The target is a DUF1877 family protein from Bacillales, and the binder is a minibinder of 63 residues built from three helices. The site poses a mixed chemical problem. Two large aromatic side chains offer a greasy surface, but acidic residues crowd around them, with a single lysine close by. A strand region next to them adds an aromatic ring and both charges. A binder therefore has to bury oily surface while placing its own charges with care. Nothing here was tested at the bench: the structures and the effects on binding are all computed by models.

Target sequence: MGHDISSYNEMGQEIGYIRFTKGDMLAPLFYDLFDANEYYAGVSGTGEVATLPLIQIKKALAAYSKLQAKDFGNKGNQEFLLWQREEMAKFINSCLQTARKEGAVNVFFG
Starting binder sequence: GSLPPAEREAYLAEALAIVAAGGTPPKPEGLTYDDFLEVFRKARKLVGDRLFERFMREMMRFF

The predicted pose of the binder on its target:
């Protein structure tokens, strides 16, 4: 299991992807950023697609920008945690770029 | 336990070659999460961003 999260433009092209392994403590954090806890099923997402409007993506970036190092945890490999942190930012930014053009993005919470 | 370093290195080389060719690497039998973290660190230094992202997408699906 694990969380496979992908975003799509209005043409159905994948514009972003991120994965959290089973039990990864960063997964709940990521769902919180998007106010998407209804799509969180524990060891995975619900397998549903949410349409996230631009304003919601902007809120996710703002919430991400307020995170401190402690919010990402101090356990495990620090280089990997930094990479995952960068991946979260890349996902949010690709969503922003698309939502600015199209008004929203579709996100699959797998 | 973890894989011997030589087996871990052999797997990394094989998996990178497969992903570079557009394939799906084999599931890493016996590769622990700690082994994966070492493979991650080495792969990140060995290849460019595009290949690394493709490699990580495949590897993360095993865990």
């Amino acid at each position: 299991m694990g969380h496979d999260i992908s975003s799509y433009n209005e043409m159905g092209q994948e514009i972003g992807y991120i994965r959290f392994t089973k039990g990864d403590m960063l997964a709940p954090l990521f769902y919180d950023l998007f106010d998407a806890n209804e799509y969180y099923a524990g060891v995975s997402g619900t397998g549903e697609v949410a349409t996230l409007p631009l304003i919601q993506i902007k809120k996710a970036l703002a919430a991400y920008s307020k995170l401190q190092a402690k919010d990402f945890g101090n356990k495990g490999n620090q280089e990997f945690l930094l990479w995952q942190r960068e991946e979260m930012a890349k996902f949010i930014n690709s969503c922003l770029q698309t939502a600015r053009k199209e008004g929203a993005v579709n996100v699959f919470f797998g | 336990g973890s894989l011997p370093p030589a087996e871990r290195e052999a797997y990394l080389a094989e998996a990178l070659a497969i992903v570079a060719a557009g394939g799906t690497p084999p599931k890493p039998e016996g590769l622990t999460y700690d082994d994966f973290l070492e493979v991650f660190r080495k792969a990140r230094k060995l290849v460019g961003d595009r290949l690394f992202e493709r490699f990580m997408r495949e590897m993360m699906r095993f865990f």

On the target, F80 and W83 form the greasy centre, on helices that also carry E79, E86, E87 and K90. Strand residues D4, Y17 and R19 and loop residues E14, T21, K22 and N77 complete the site. The starting binder reaches F80 and W83 with F36, F40 and R44 of its helix 2 and F52 and M56 of its helix 3. Its R57, M60 and R61 reach the strand side. In each question below, the mutant is compared with the working design, meaning the best design so far.

Y33 sits on helix 2 of the binder, and the first mutant carries one edit there, Y33→W. Statement: Y33→W would impair recognition of the target. True?
Result: Not true; recognition is predicted to improve, and the edit is carried forward. Y33 makes only marginal contact with target F80, whereas W33 lies against both T21 and F80. The larger aromatic surface probably suits this greasy patch. Elsewhere, binder R44 gains a salt bridge with target E79.

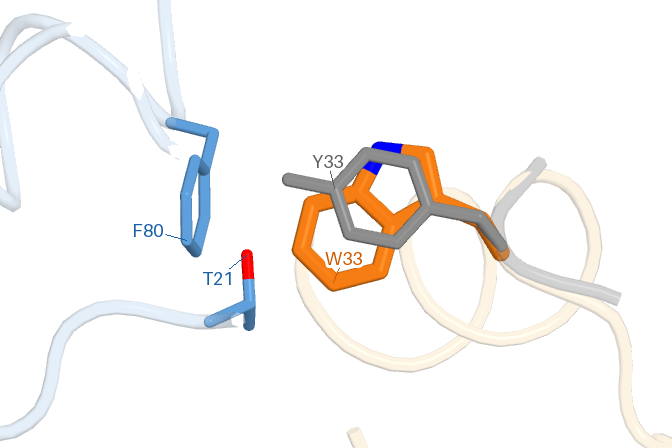
Close-up of Y33→W, old side chain gray and new one orange, with target residues T21 and F80 in blue. Throughout, dashed lines are the polar contacts of just the one model drawn; the text follows the consensus of the predictions, so the two can differ.

The next mutant combines F36→L and L37→R on helix 2 with E53→N and M56→I on helix 3. Would one anticipate it to bind the target less well than the working design?
Result: Yes, much weaker binding is predicted, and the working design stays as it was. Before the edits, L37 rests on target N77 and F80, M56 covers W83, and E53 pairs with K90 although E87 is close by. F36 only grazes F80. With all four edits, the model finds no dependable placement for the binder. One plausible reason is that a charged R37 fits poorly beside F80, but the edits came together and none can be blamed alone.

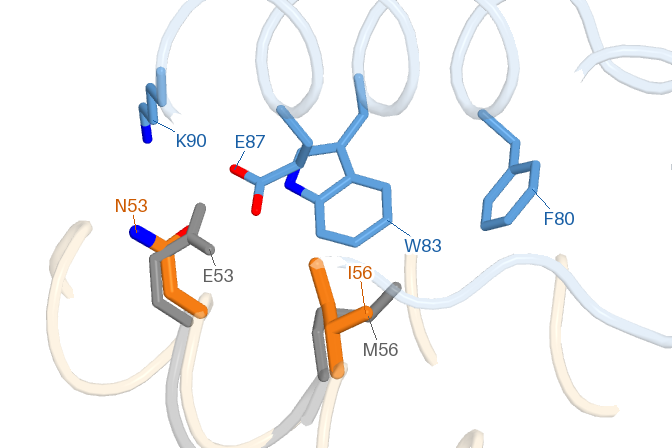
E53→N and M56→I, with the mutant laid onto the earlier design's pose, beside target residues F80, W83, E87 and K90.

Another mutant makes three edits on helix 2, W33→F, K42→E and R44→K, and one on helix 3, E53→R. Up, down, or flat: predicted binding after these edits?
Result: Flat, so the working design is kept. F33 still covers target F80 but gives up T21. K44 has only a slight contact with E79, where R44 bridged E79 and E86 and lay against W83. At position 53 the charges swap roles: E53 pairs with K90 near a repelling E87, while R53 pairs with E87 near a repelling K90. Binder D49 also picks up a salt bridge with K90. Gains and losses may roughly cancel, though the combination cannot show which matter. Position 42 has no steady target contact either way.

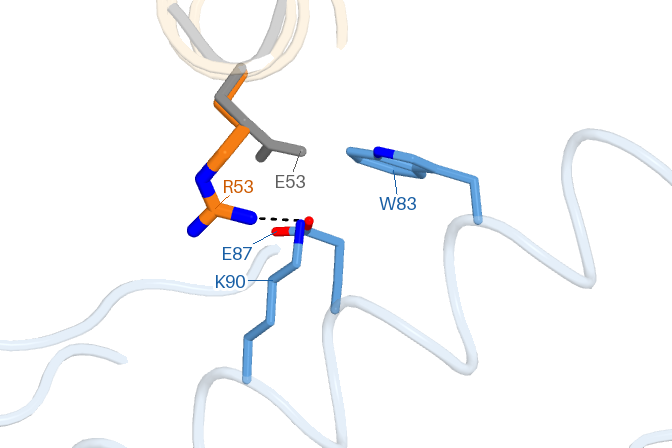
Close-up of E53→R with target residues W83, E87 and K90.

Now R44→E on helix 2 is joined by E53→D and R57→N on helix 3 and F63→H in the tail. Characterise the combined effect on binding to the target.
Result: Strongly unfavourable: binding is predicted to suffer badly, and the edits are dropped. R44 had bridged target E79 and E86, R57 had bridged E14 and rested on Y17, and F63 had covered T21. The mutant has no reliable predicted pose. E44 would bring negative charge to an already acidic patch, a likely contributor, but the four edits cannot be separated.

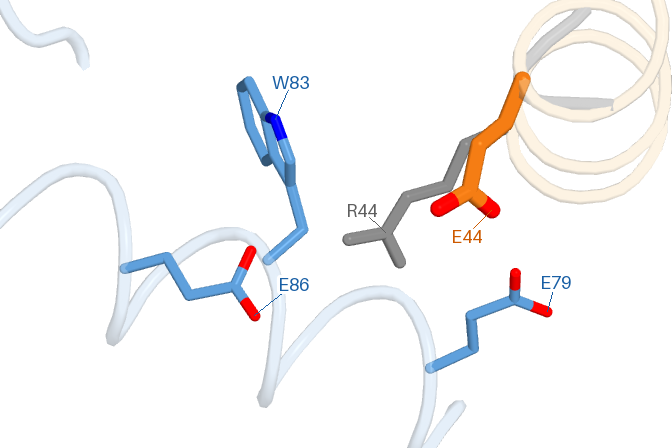
R44→E, with the mutant laid onto the earlier design's pose, beside target residues E79, W83 and E86.

M56 lies within helix 3, and this mutant has a single edit, M56→P. Estimate whether it improves, impairs, or maintains binding.
Result: It likely impairs binding, and by a large margin in the prediction; the working design stands. M56 covers target W83, and with P56 the model loses its grip on how the binder docks. Proline is a poor fit within a helix, so the edit probably disturbs the helix as well as removing a flexible, greasy side chain. Here the fall belongs to one edit.

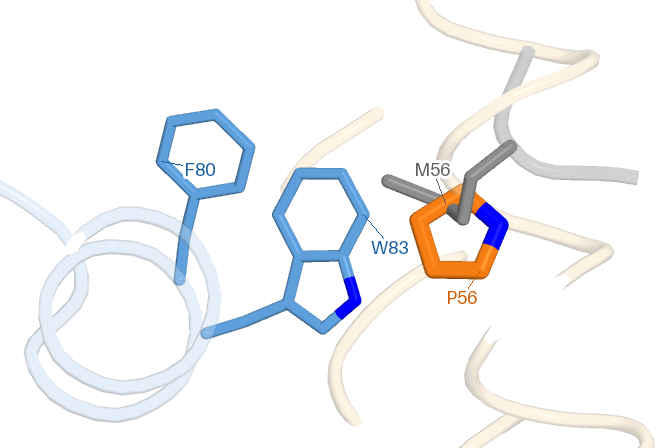
Close-up of M56→P with target residues F80 and W83.

The next mutant pairs F40→Y on helix 2 with R57→H on helix 3. Can you tell me whether the pair improves or worsens binding to the target?
Result: It worsens it, with a large predicted loss, so neither edit is kept. F40 is in the thick of the interface, against target E79, F80 and W83, while R57 bridges E14 and lies on Y17. After the edits no trustworthy pose remains. Tyrosine adds a polar group to a greasy contact, and histidine is a less dependable positive charge than arginine. Either could contribute; the pair does not say which does.

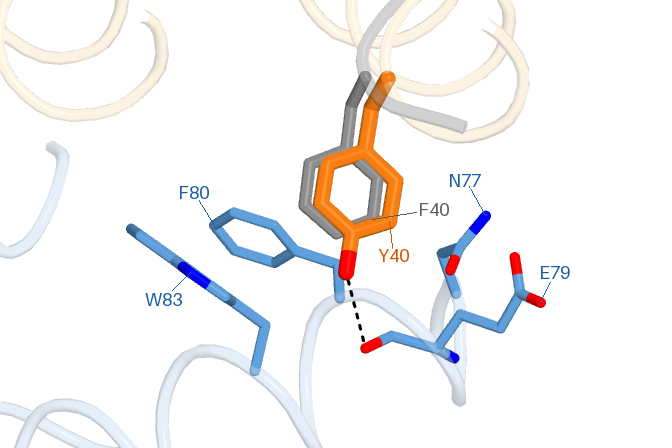
Close-up of F40→Y with target residues N77, E79, F80 and W83.

Two helix 3 positions change next. Statement: E53→D with R61→E would impair recognition of the target. True?
Result: True, recognition is predicted to be severely impaired, and the working design is unchanged. D53 keeps its predecessor's contacts, the salt bridge with target K90 and the uneasy closeness to E87. At position 61, R61 only brushes Y17 and R19, while E61 hydrogen-bonds to Y17 but sits near the like-charged D4. That repulsion may be part of the cause. R44 also loses its bridge to E79, yet these changes look modest beside so large a fall.

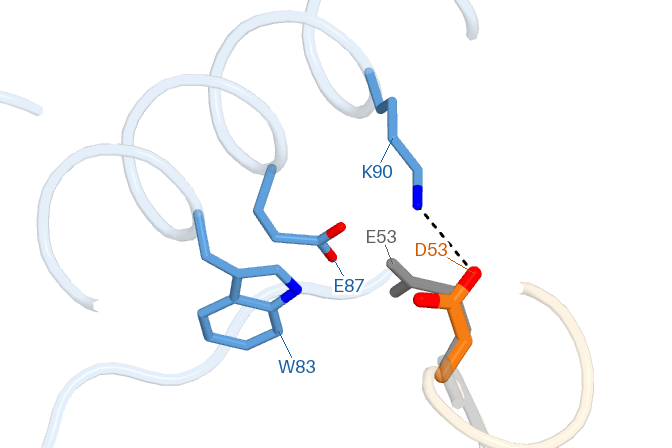
Close-up of E53→D with target residues W83, E87 and K90.

The same two positions now receive E53→R and R61→L. Would one anticipate this mutant to bind the target less well than the working design?
Result: No; better binding is predicted, and both edits are carried forward. R53 pairs with target E87 and tolerates K90 nearby, reversing the arrangement E53 had. L61 settles on R19, which R61 had hardly touched. Elsewhere, binder D49 bridges K90, M60 reaches W83 and R41 lies against E79, while R44 loses its bridge to E79. Adding positive charge beside an acidic patch probably helps, but the two edits share the credit.

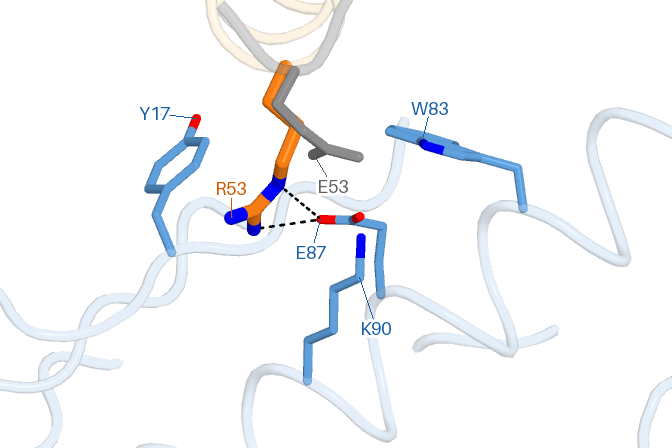
Close-up of E53→R with target residues Y17, W83, E87 and K90.

The next mutant carries L31→F in a loop, V39→L and K45→P on helix 2, and D49→E on helix 3. Up, down, or flat: predicted binding after these edits?
Result: Up, and all four edits join the working design. The contacts give little reason why. Positions 31, 39 and 45 have no steady target contact before or after. E49 keeps the salt bridge D49 made with target K90, but now also sits near the like-charged E87, and binder R41 loses its contact with E79. An effect within the binder itself is possible, but nothing here demonstrates it.

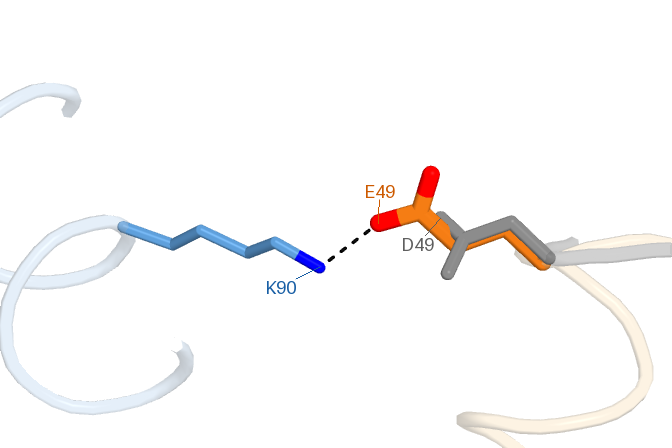
Close-up of D49→E with target residue K90.

M59 is on helix 3, and M59→I is the only edit in this mutant. Characterise its effect on binding to the target.
Result: Neutral: binding is predicted to be unaltered, and the working design keeps M59. Neither side chain has a steady contact with the target. Exchanging one greasy residue for another away from the interface plausibly changes little.

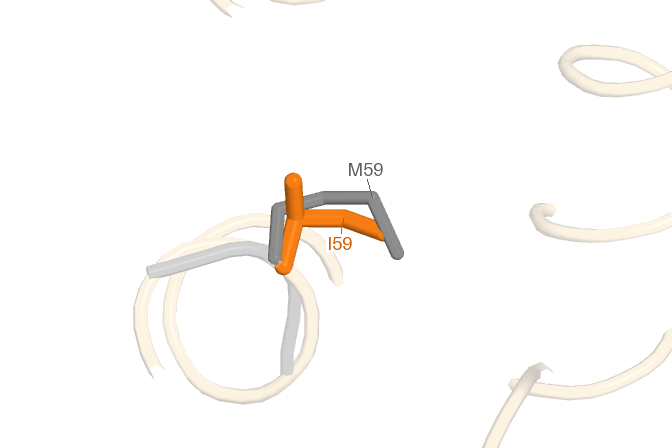
Close-up of M59→I, with no target residue near enough to be drawn.

Position 40 on helix 2 and position 57 on helix 3 return together, now as F40→L and R57→K. Estimate whether the pair improves, impairs, or maintains binding.
Result: It likely impairs binding, with a large predicted drop, and is not kept. F40 had covered target E79, F80 and W83; R57 had bridged E14 and rested on Y17. The model can no longer place the binder with any assurance. Leucine is greasy but lacks an aromatic ring, so the loss of F40 may matter. K57 keeps the positive charge, so charge alone does not rescue the pair.

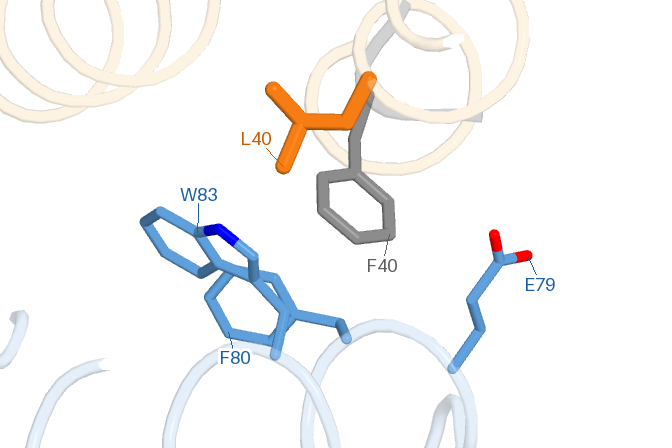
F40→L, with the mutant laid onto the earlier design's pose, beside target residues E79, F80 and W83.

Both edits in the next mutant, M56→I and L61→V, lie on helix 3. Can you tell me whether they improve or worsen binding to the target?
Result: They worsen it, by a plain margin in the prediction, and the working design remains. M56 spans target F80 and W83, but I56 holds only W83. L61 rests on R19, while V61 merely skims Y17 and R19. Binder M60 also loses W83, although the backbone of F63 gains a hydrogen bond to R19. Both new side chains are smaller or stubbier, so lost greasy contact is a reasonable explanation, shared between them.

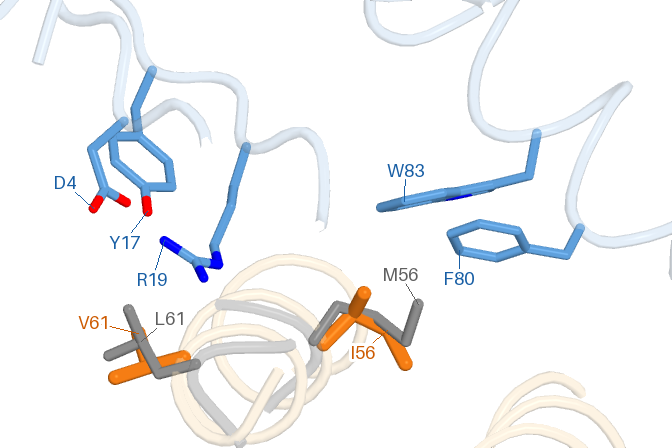
Close-up of M56→I and L61→V with target residues D4, Y17, R19, F80 and W83.

Three helix 2 edits, F36→H, L37→P and F40→V, now meet R53→Y on helix 3. Statement: this combination would impair recognition of the target. True?
Result: True, a severe loss of recognition is predicted, and nothing is carried forward. F36, L37 and F40 together cover target F80, with L37 also touching N77 and F40 also touching E79 and W83. R53 supplies the salt bridge with E87. No credible pose survives. Replacing much of a greasy face, with a helix-unfriendly proline in the middle, probably costs a great deal, though no single edit can be singled out.

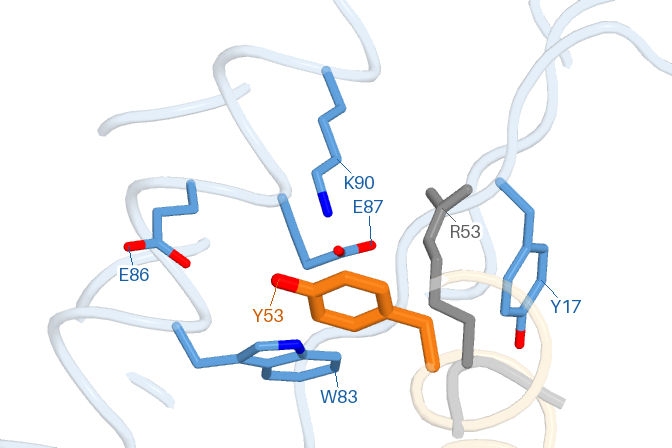
R53→Y, with the mutant laid onto the earlier design's pose, beside target residues Y17, W83, E86, E87 and K90.

Next come R44→Q on helix 2 and E49→Q, F52→W and M60→P on helix 3. Would one anticipate this mutant to bind the target less well than the working design?
Result: Yes, far weaker binding is predicted, so the working design holds. R44 bridges target E86 and lies on W83, E49 bridges K90, and F52 also covers W83. M60 touches R19, F80 and W83, and its backbone hydrogen-bonds to R19. The mutant's pose is not dependable. Both glutamines remove a charge that had a partner, and P60 may disturb the helix; their shares are unknown, as is that of W52.

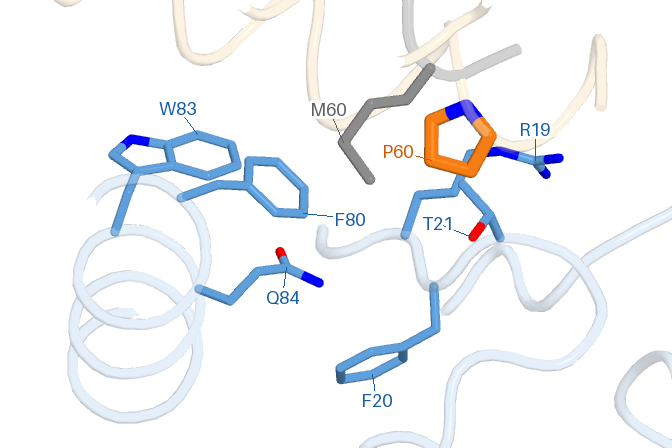
M60→P, with the mutant laid onto the earlier design's pose, beside target residues R19, F20, T21, F80, W83 and Q84.

This mutant has L37→Q on helix 2 and E49→R, R57→Q and L61→M on helix 3. Up, down, or flat: predicted binding after these edits?
Result: Down, and steeply, so all four are discarded. L37 had rested on target N77 and F80, E49 had bridged K90, R57 had bridged E14 and lain on Y17, and L61 had covered R19. The model offers no firm pose afterwards. R49 would bring positive charge towards K90, and Q57 has no charge to offer E14; either could hurt, but the edits are inseparable.

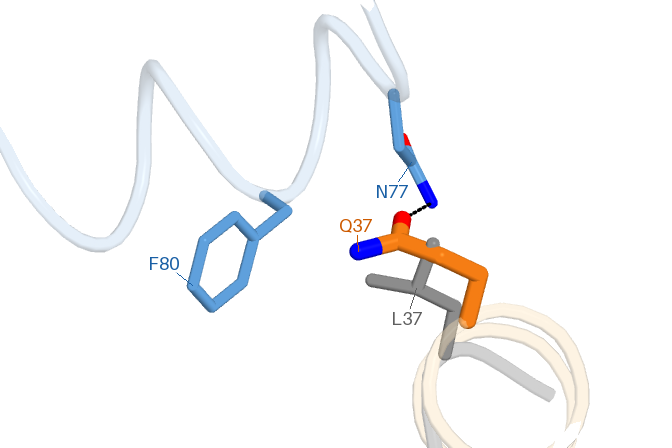
Close-up of L37→Q with target residues N77 and F80.

Y11 is on helix 1, and Y11→F is the sole edit here. Characterise its effect on binding to the target.
Result: Neutral: predicted binding is unaltered, and Y11 stays. Neither version has a steady contact with the target. The backbone of binder F63 gains a hydrogen bond to target R19, without a visible benefit in the prediction. Losing one polar group away from the interface seems to matter little.

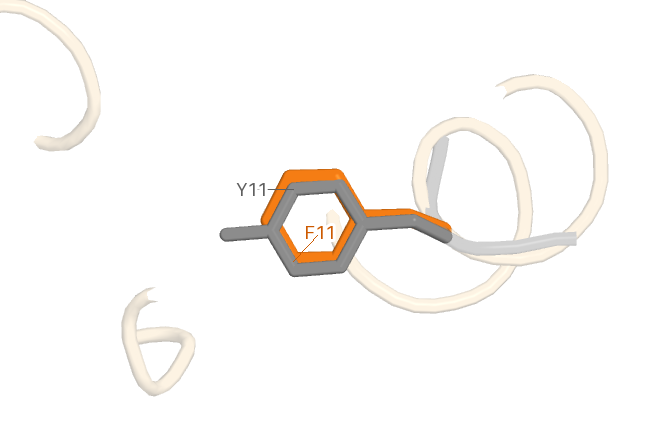
Close-up of Y11→F, with no target residue near enough to be drawn.

L46 is on helix 2, and the mutant carries only L46→K. Estimate whether it improves, impairs, or maintains binding.
Result: It likely maintains binding, and the working design keeps L46. Neither residue has a steady contact with the target, which fits the flat prediction even though a greasy side chain becomes a charged one.

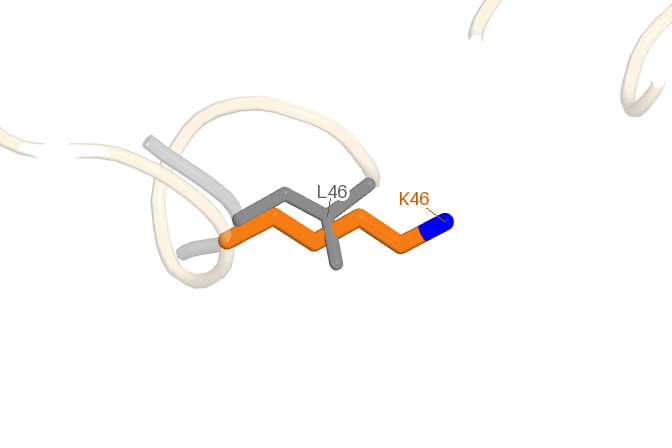
Close-up of L46→K, with no target residue near enough to be drawn.

The overall best is therefore the working design reached with L31→F, V39→L, K45→P and D49→E, added to the earlier Y33→W, E53→R and R61→L. It is predicted to bind far better than the starting binder, with a confidently modelled interface.

Final binder sequence: GSLPPAEREAYLAEALAIVAAGGTPPKPEGFTWDDFLELFRKARPLVGERLFRRFMREMMLFF

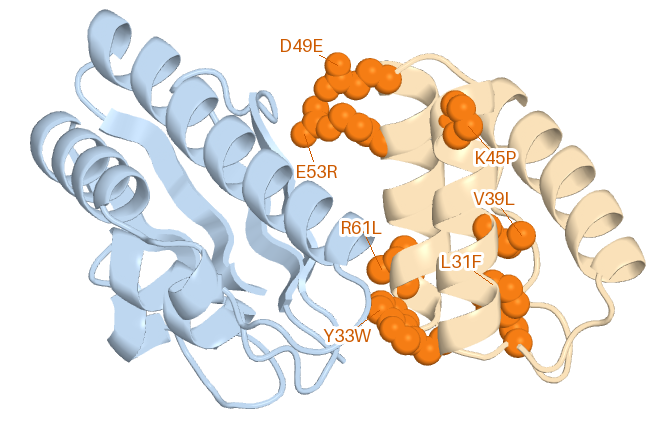
The whole final complex, target pale blue and binder pale orange, with the side chains that differ from the start shown as orange spheres.

What does this target want from a binder? The predictions favor a broad greasy face over target F80 and W83, built from W33, F36, L37, F40, F52 and M56. Position 33 wants an aromatic: tryptophan beat tyrosine on its own, while phenylalanine appeared only in a flat combination. At 40, tyrosine, leucine and valine all came in mutants that fell badly, so phenylalanine is the safe choice, though never tested alone. Methionine suits 56. Proline there failed by itself, and isoleucine appeared only in losing combinations.

Charge should answer the target's own. R44 faces E86, R53 faces E87, E49 faces K90 and R57 faces E14. Position 53 can work with either sign, but arginine features in the better design. Position 57 looks demanding, since asparagine, histidine, lysine and glutamine all accompanied large losses, always with other edits. At the strand side, M60 and L61 cover R19 and F63 covers T21; leucine at 61 was part of a gain, whereas glutamate, valine and methionine sat in losing mutants.

What to avoid, then, is proline within the contacting helices, polar or charged replacements on the greasy face, and acidic side chains facing the acidic patch. Positions 11, 46 and 59, away from the interface, tolerated their single edits, so they are the freer places to vary.